The site on this CGNR zinc finger domain-containing protein from Micrococcales poses a problem of mixed chemistry. Nonpolar side chains from its helices and strands lie among glutamates and an arginine, so a binder has to cover a greasy surface while accommodating charges of both signs. All structures here are computed, and the effect of each replacement is inferred from the predicted interface rather than measured.

Target sequence: MPFNHDTLVGVHLARDLANLPQDGGWTDRAVEQVLREAFVRGAVVDAATAANLIQLASRLRSVFTATETAARVTSVNELLAESVRTVSIAEHDGLPLHLHFASPDGDLVGRVTAMTAGGLAVFVVEAGGERLGTCARQGCGNVYVDISKNCRRAYCSARCGNLDAVHRYRSRRRH

Starting minibinder, 76 residues: SSREEAEAAFSELERFLEDHERHGRPVSLESVQKAIGGVIALIVRAAKAGDHEIAERALDYLRRFFELFDRLRRAS

Backbone model:
């Protein structure tokens, strides 16, 4: 199966950073854990780094919440131009080429920005600007990545989908 | 074909750079950002297709546009 695993890691990191403030969960420790789960080395967050990462999270969120493909593409292009200076290609036997996106700076914020912007860039190209969105459950506000075959995901999680289905069933019964 | 589309894109990218570098046409940071995105899209598609020649040429354009972006940013 020809997957770009580096792309999915970067896109999922972008989603996770974008969602972390939404549920009041942004703490240095929570951010460090999200970064470590994405295999980011040296994920130590001090006050200046935290401030820059929360600004990045806001910009990443706007990629998901954009309702127009053109606006989504513009947001990704801004992040790329600011953060990426090296793109390298690796190949595996019989598998599609992999792309790696690197910042010239070795600092944490630069590396995270390049990783997320690069992952989003590849995903937006491959998905035609689709498959990114905001959870359809009213009041949730989380963003999602849709990798389903039929492009049918509308919720950030199965739980949100289930909660919304119950709400709609009860609403129909009242009328 | 996808190679024909890539060649047309390279011609447009080369014209963009020549217009600025040789003919003094002013360019905006936004136009260079858009060009960067377009070149990365070419690299993604070429990599998916296994077209190493197109990918390498696109990487050279990407370097040139990163340098242009940095120059414009320093001037602003």
């Amino acid at each position: 199966m020809p997957f770009n695993h580096d792309t999915l890691v970067g896109v999922h990191l972008a989603r996770d950073l974008a969602n972390l403030p939404q549920d009041g969960g942004w703490t240095d420790r929570a951010v460090e854990q999200v970064l470590r789960e994405a295999f980011v080395r040296g994920a130590v967050v001090d006050a200046a780094t935290a401030a820059n990462l929360i600004q990045l999270a806001s910009r990443l969120r706007s990629v998901f919440t954009a309702t127009e493909t053109a606006a989504r593409v513009t947001s990704v292009n801004e992040l790329l131009a600011e953060s990426v200076r090296t793109v390298s290609i690796a190949e595996h036997d019989g598998l599609p080429l992999h792309l790696h996106f690197a910042s010239p700076d070795g600092d944490l914020v630069g590396r995270v920005t390049a990783m997320t912007a690069g992952g989003l860039a590849v995903f937006v190209v491959e998905a035609g600007g689709e498959r990114l969105g905001t959870c359809a459950r009213q009041g949730c506000g989380n963003v999602y990545v849709d990798i389903s075959k039929n492009c049918r995901r509308a919720y950030c999680s199965a739980r949100c989908g289930n909660l919304d289905a119950v709400h709609r069933y009860r609403s129909r019964r009242r009328h | 074909s996808s190679r024909e589309e890539a060649e047309a894109a390279f011609s447009e990218l080369e014209r963009f750079l020549e217009d600025h570098e040789r003919h003094g046409r002013p360019v905006s940071l936004e136009s260079v950002q858009k060009a960067i995105g377009g070149v990365i899209a070419l690299i993604v598609r070429a990599a998916k297709a296994g077209d190493h020649e197109i990918a390498e040429r696109a990487l050279d354009y990407l370097r040139r546009f990163f340098e242009l972006f940095d120059r414009l940013r320093r001037a602003s």

The binder meets the target with helices 2 and 3. Every replacement is in the binder, and each mutant is compared with the parent sequence, the best design so far.

## I40A and F69R

I40, on helix 2, rests against target L80 and F101, while F69, on helix 3, covers target A81. The mutant is a far poorer predicted binder, with no reliable placement on the target. Alanine probably leaves a cavity and arginine brings charge to a nonpolar contact, but either could be responsible.

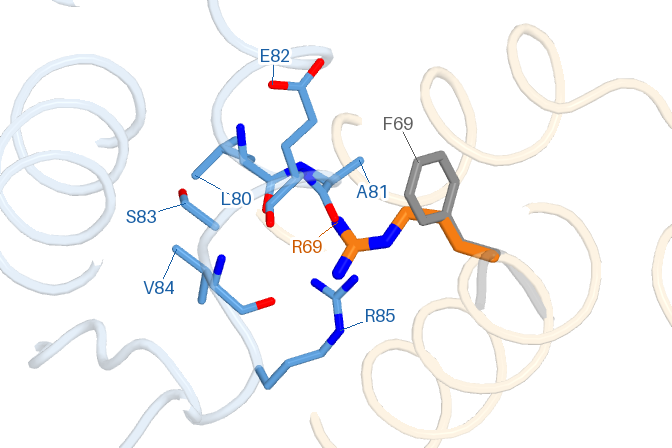
F69R, overlaid on the parent's pose near target A81, E82 and R85, with the old side chain gray, the new one orange and target residues blue. Dashes in these pictures mark polar contacts in a single prediction; the text follows the consensus of the predictions, so the two can differ.

## I40M and V44I

I40 contacts target L80 and F101, and V44, one turn along, sits among target L99, V122 and V125. This pair makes a much poorer predicted binder whose position is uncertain. Both replacements stay hydrophobic, which suggests that shape matters in at least one of these spots.

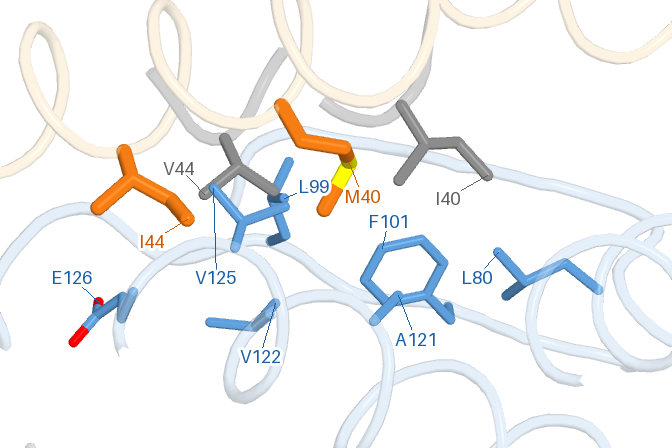
V44I and I40M beside target L80, L99, F101, V122 and V125.

## A47L and R73K

A47 on helix 2 lies against target L97, and R73 on helix 3 grazes target E82. As a predicted binder the mutant is about equal to the parent sequence, which is retained. L47 reaches target I89 and L99 instead, binder V44 loses L99, and K73 has no stable partner. The leucine seems to redistribute packing with no net benefit.

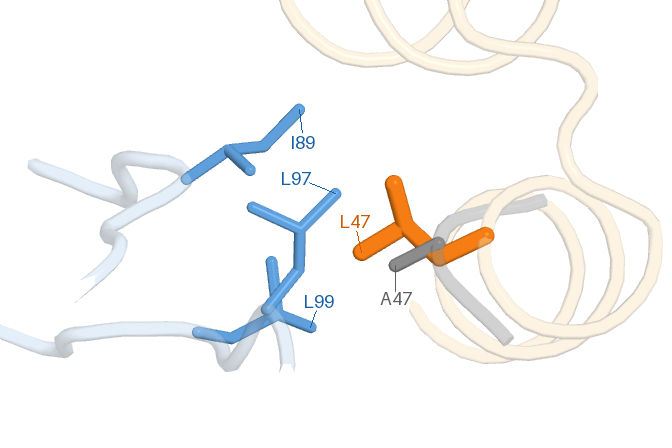
A47L with target I89, L97 and L99.

## Q33R and H52R

Q33 on helix 2 leans on target E78 and A81, while H52 on helix 3 only brushes target L97. The result is a better predicted binder, and both replacements enter the parent sequence.

R33 keeps the glutamine's contacts, and R52 forms a salt bridge with target E91. Binder A47 also gains target L99, although binder E30 now lies near the similarly charged target E78. Positive side chains plausibly suit these acidic parts of the site, but the contributions of the two arginines cannot be separated.

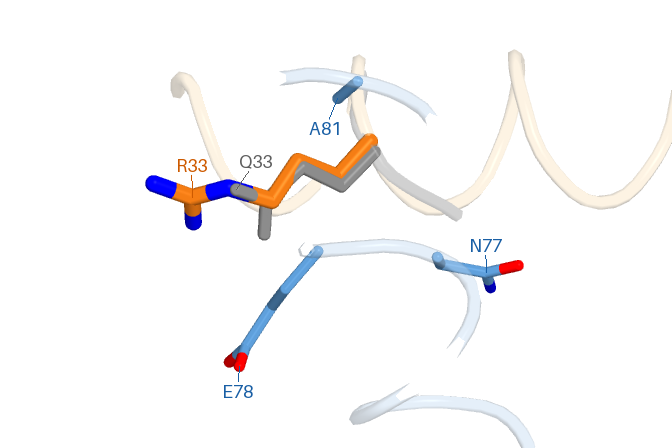
Q33R with target N77, E78 and A81.

## G37A and E56D

G37 on helix 2 makes marginal contact with target N77, as E56 on helix 3 does with target I89. The mutant is a far poorer predicted binder and cannot be placed with confidence. There may be no room for a methyl group at position 37, or aspartate may weaken the helix; such light contacts do not settle it.

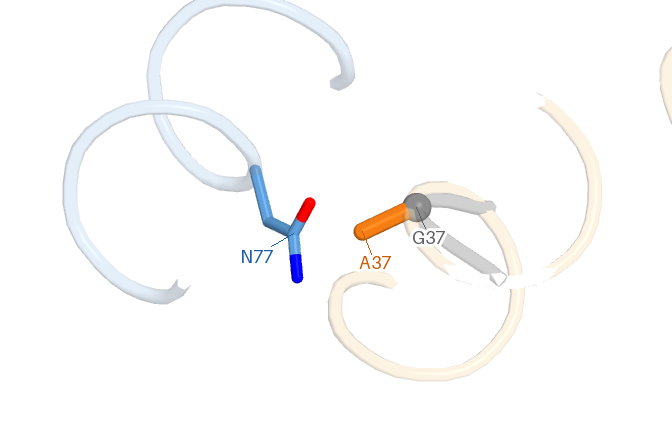
G37A, overlaid on the parent's pose beside target N77.

## F66V and F69R

On helix 3, F66 lies across target V84 and R85, and F69 covers target A81. Replacing both rings gives a much poorer predicted binder with no dependable pose. Lost aromatic packing is a likely cause, and R69 might also repel target R85.

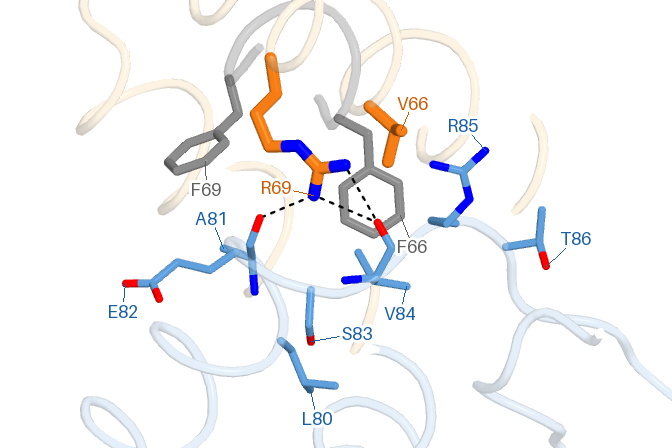
F69R and F66V along the target stretch from L80 to T86.

## I43T and D70N

I43 on helix 2 touches target L99, and D70 on helix 3 forms a salt bridge with target R85. A far poorer predicted binder results, its docking unresolved. Threonine offers less nonpolar surface and asparagine has no charge, so either change could remove an important interaction.

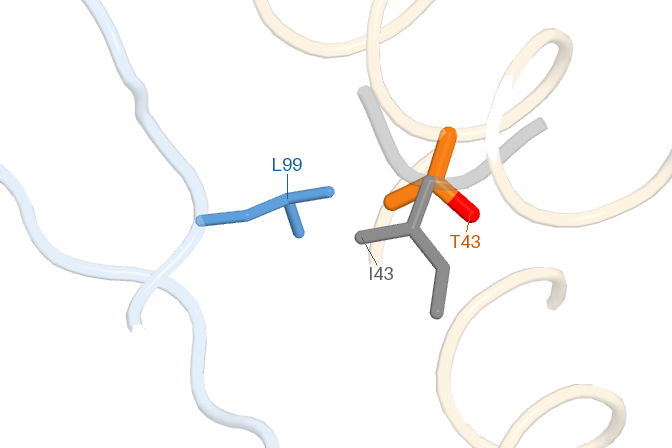
I43T beside target L99.

## I40F and R73F

I40 fits against target L80 and F101, while R73 in this parent sits near the positive target R85. The mutant is a much poorer predicted binder, lacking a trustworthy pose. A ring at position 40 may be too bulky, outweighing any relief of repulsion at 73.

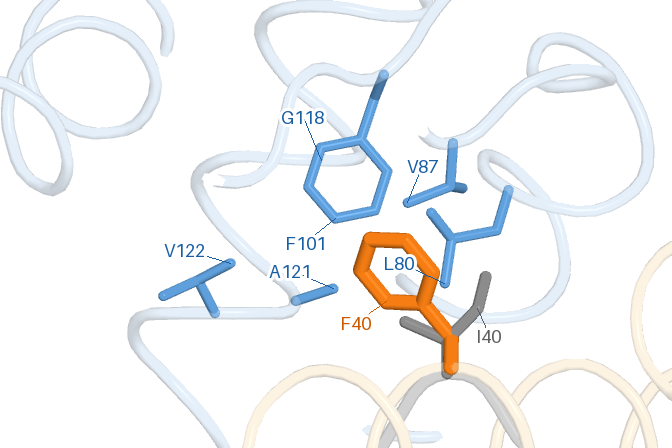
I40F, overlaid on the parent's pose among target L80, V87, F101 and V122.

## E56D and R73S

E56 skims target I89, and R73 is close to the like charge of target R85. Together the replacements yield a far poorer predicted binder. D56 still skims I89, S73 makes no lasting contact, and binder R52 gains packing against target I89. These contacts do not explain the drop, though aspartate and serine both favor helices less than the residues they replace.

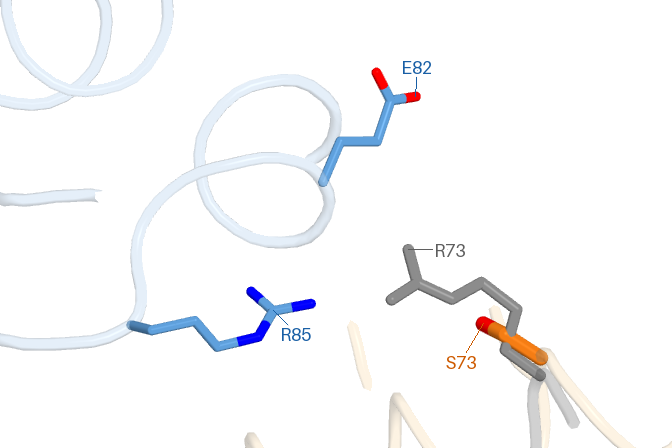
R73S with target E82 and R85.

## R33L and R52L

R33 lies along target E78 and A81, and R52 pairs with target E91. With leucine at both positions, the design is a much poorer predicted binder.

L33 touches target E78 and makes a backbone hydrogen bond to target N77, while L52 trades the salt bridge for target I89. Binder A41 and V44 gain target V125 and E126 respectively, and binder E30 is no longer near target E78. However, binder I36 loses target A81 and binder I40 loses target F101. Removing the charges appears to shift helix 2 at the expense of its central packing.

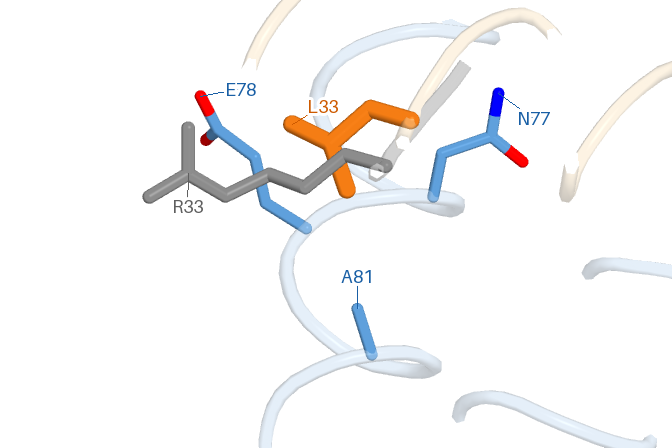
R33L with target N77, E78 and A81.

## R63Q and F69Y

On helix 3, R63 has no consistent target contact, and F69 rests on target A81. This mutant is a better predicted binder and becomes the parent sequence. Y69 keeps the A81 contact, and Q63 lightly touches target R85. The contacts change too little to give a clear reason. Tyrosine's hydroxyl may suit the polar surroundings, or removing a positive charge near R85 may help.

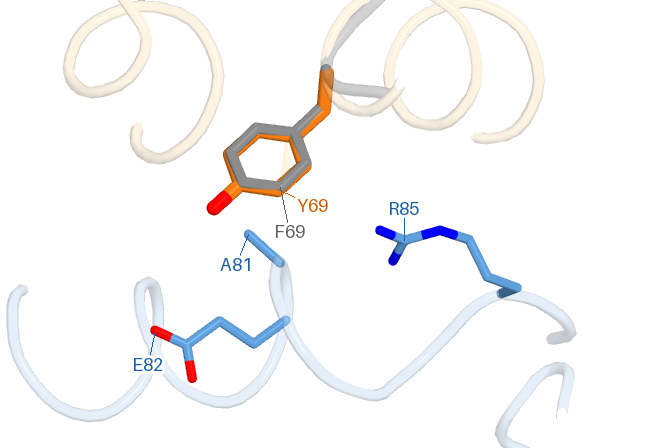
F69Y with target A81, E82 and R85.

## R45A and Y69F

R45 on helix 2 just reaches target V125, and Y69 covers target A81. The pair produces a far poorer predicted binder. A45 loses steady contact, F69 still covers A81, and binder A47 loses target L99. Either the long arginine or the tyrosine hydroxyl may contribute more than its contacts suggest.

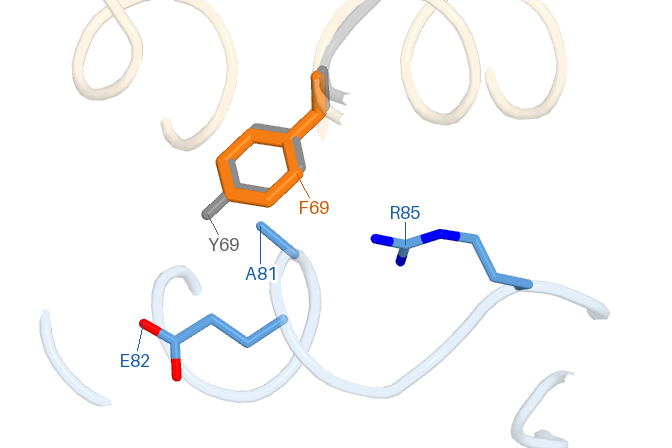
Y69F with target A81, E82 and R85.

## R52M and Y69F

R52 holds the salt bridge to target E91, while Y69 sits on target A81. Compared with the parent sequence, this is a poorer predicted binder. M52 settles against target I89, F69 retains A81, and binder A47 again loses target L99. Nonpolar packing seems an inadequate substitute for the salt bridge, although the missing hydroxyl could also account for the decline.

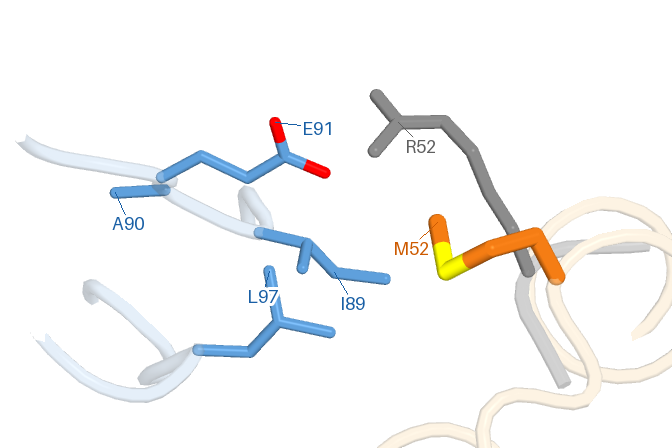
R52M with target I89, A90, E91 and L97.

## R45F and Y69E

R45 has a glancing contact with target V125, and Y69 lies against target A81. The mutant is a much poorer predicted binder. F45 packs against V125, and E69 keeps A81 while adding a salt bridge to target R85, but binder I36 and A47 lose target A81 and L99 respectively. The new interactions apparently cannot make up for the lost ring or the disturbed packing.

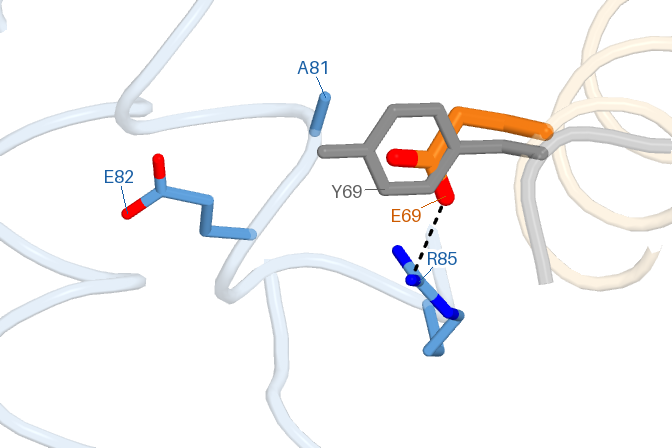
Y69E with target A81, E82 and R85.

## V44A and L59Q

V44 nestles among target L99, V122 and V125, and L59 on helix 3 spans target strand residues V87 and I89. Here the outcome is a far poorer predicted binder. A44 retains only V122, and binder A47 loses target L99. Q59 still touches I89 and hydrogen-bonds to the backbone of V87. That bond probably does not repay the loss of hydrophobic contact.

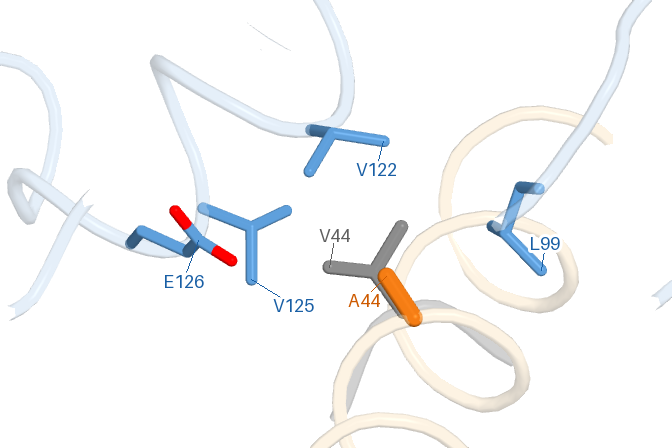
V44A with target L99, V122, V125 and E126.

## R45D and R73Y

R45 brushes target V125, while R73 has no steady partner in this parent. The mutant is a much poorer predicted binder, and its placement is uncertain. Aspartate might repel target E126 or destabilize helix 2, but the original contacts explain little.

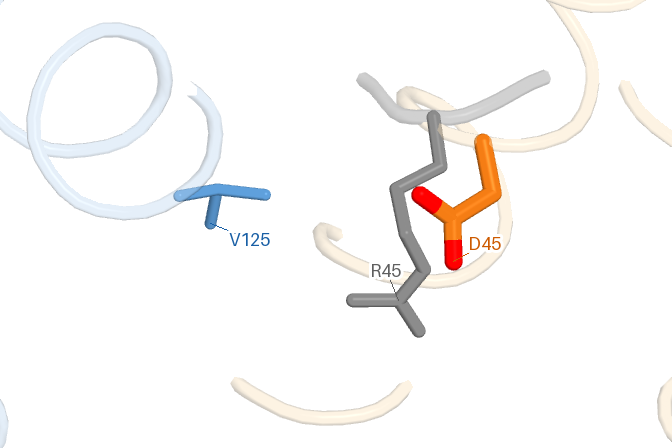
R45D beside target V125.

## What this target wants from a binder

The best design carries Q33R, H52R, R63Q and F69Y. It is a far better predicted binder than the starting design, with a confidently modelled interface.

Final sequence: SSREEAEAAFSELERFLEDHERHGRPVSLESVRKAIGGVIALIVRAAKAGDREIAERALDYLQRFFELYDRLRRAS

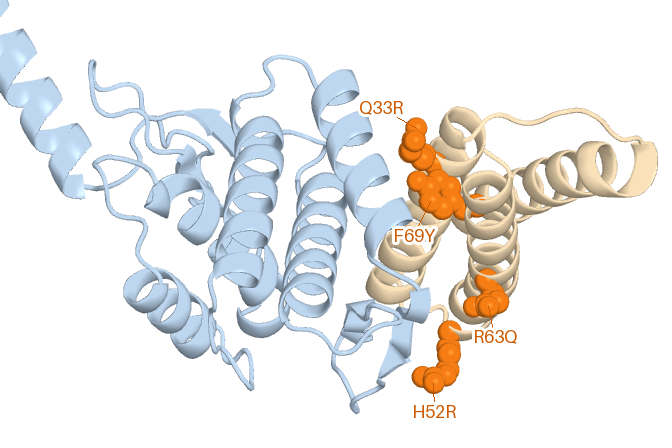
The final complex, with the target pale blue, the binder pale orange and side chains that differ from the start as orange spheres.

The predictions favor keeping a closely fitted hydrophobic center. On binder helix 2, I36, I40, I43, V44 and A47 together cover target L80, A81, L97, L99, F101, V122 and V125. On helix 3, L59 and L62 meet target V87, F66 lies over target V84 and R85, and an aromatic ring at 69, tyrosine in the best design, covers target A81.

Around that center, they favor complementary charges: binder R33 near target E78, binder R52 paired with target E91, and binder D70 paired with target R85.

They disfavor mutants that reshape positions 40 or 44, make the nonpolar contacts polar, remove the rings at 66 and 69, or give up either salt bridge. Binder G37, R45 and E56 also deserve caution despite their light contacts, whereas leucine at 47 with lysine at 73 is tolerated in the starting design. Because every mutant carries two replacements, preferences at individual positions remain inferences.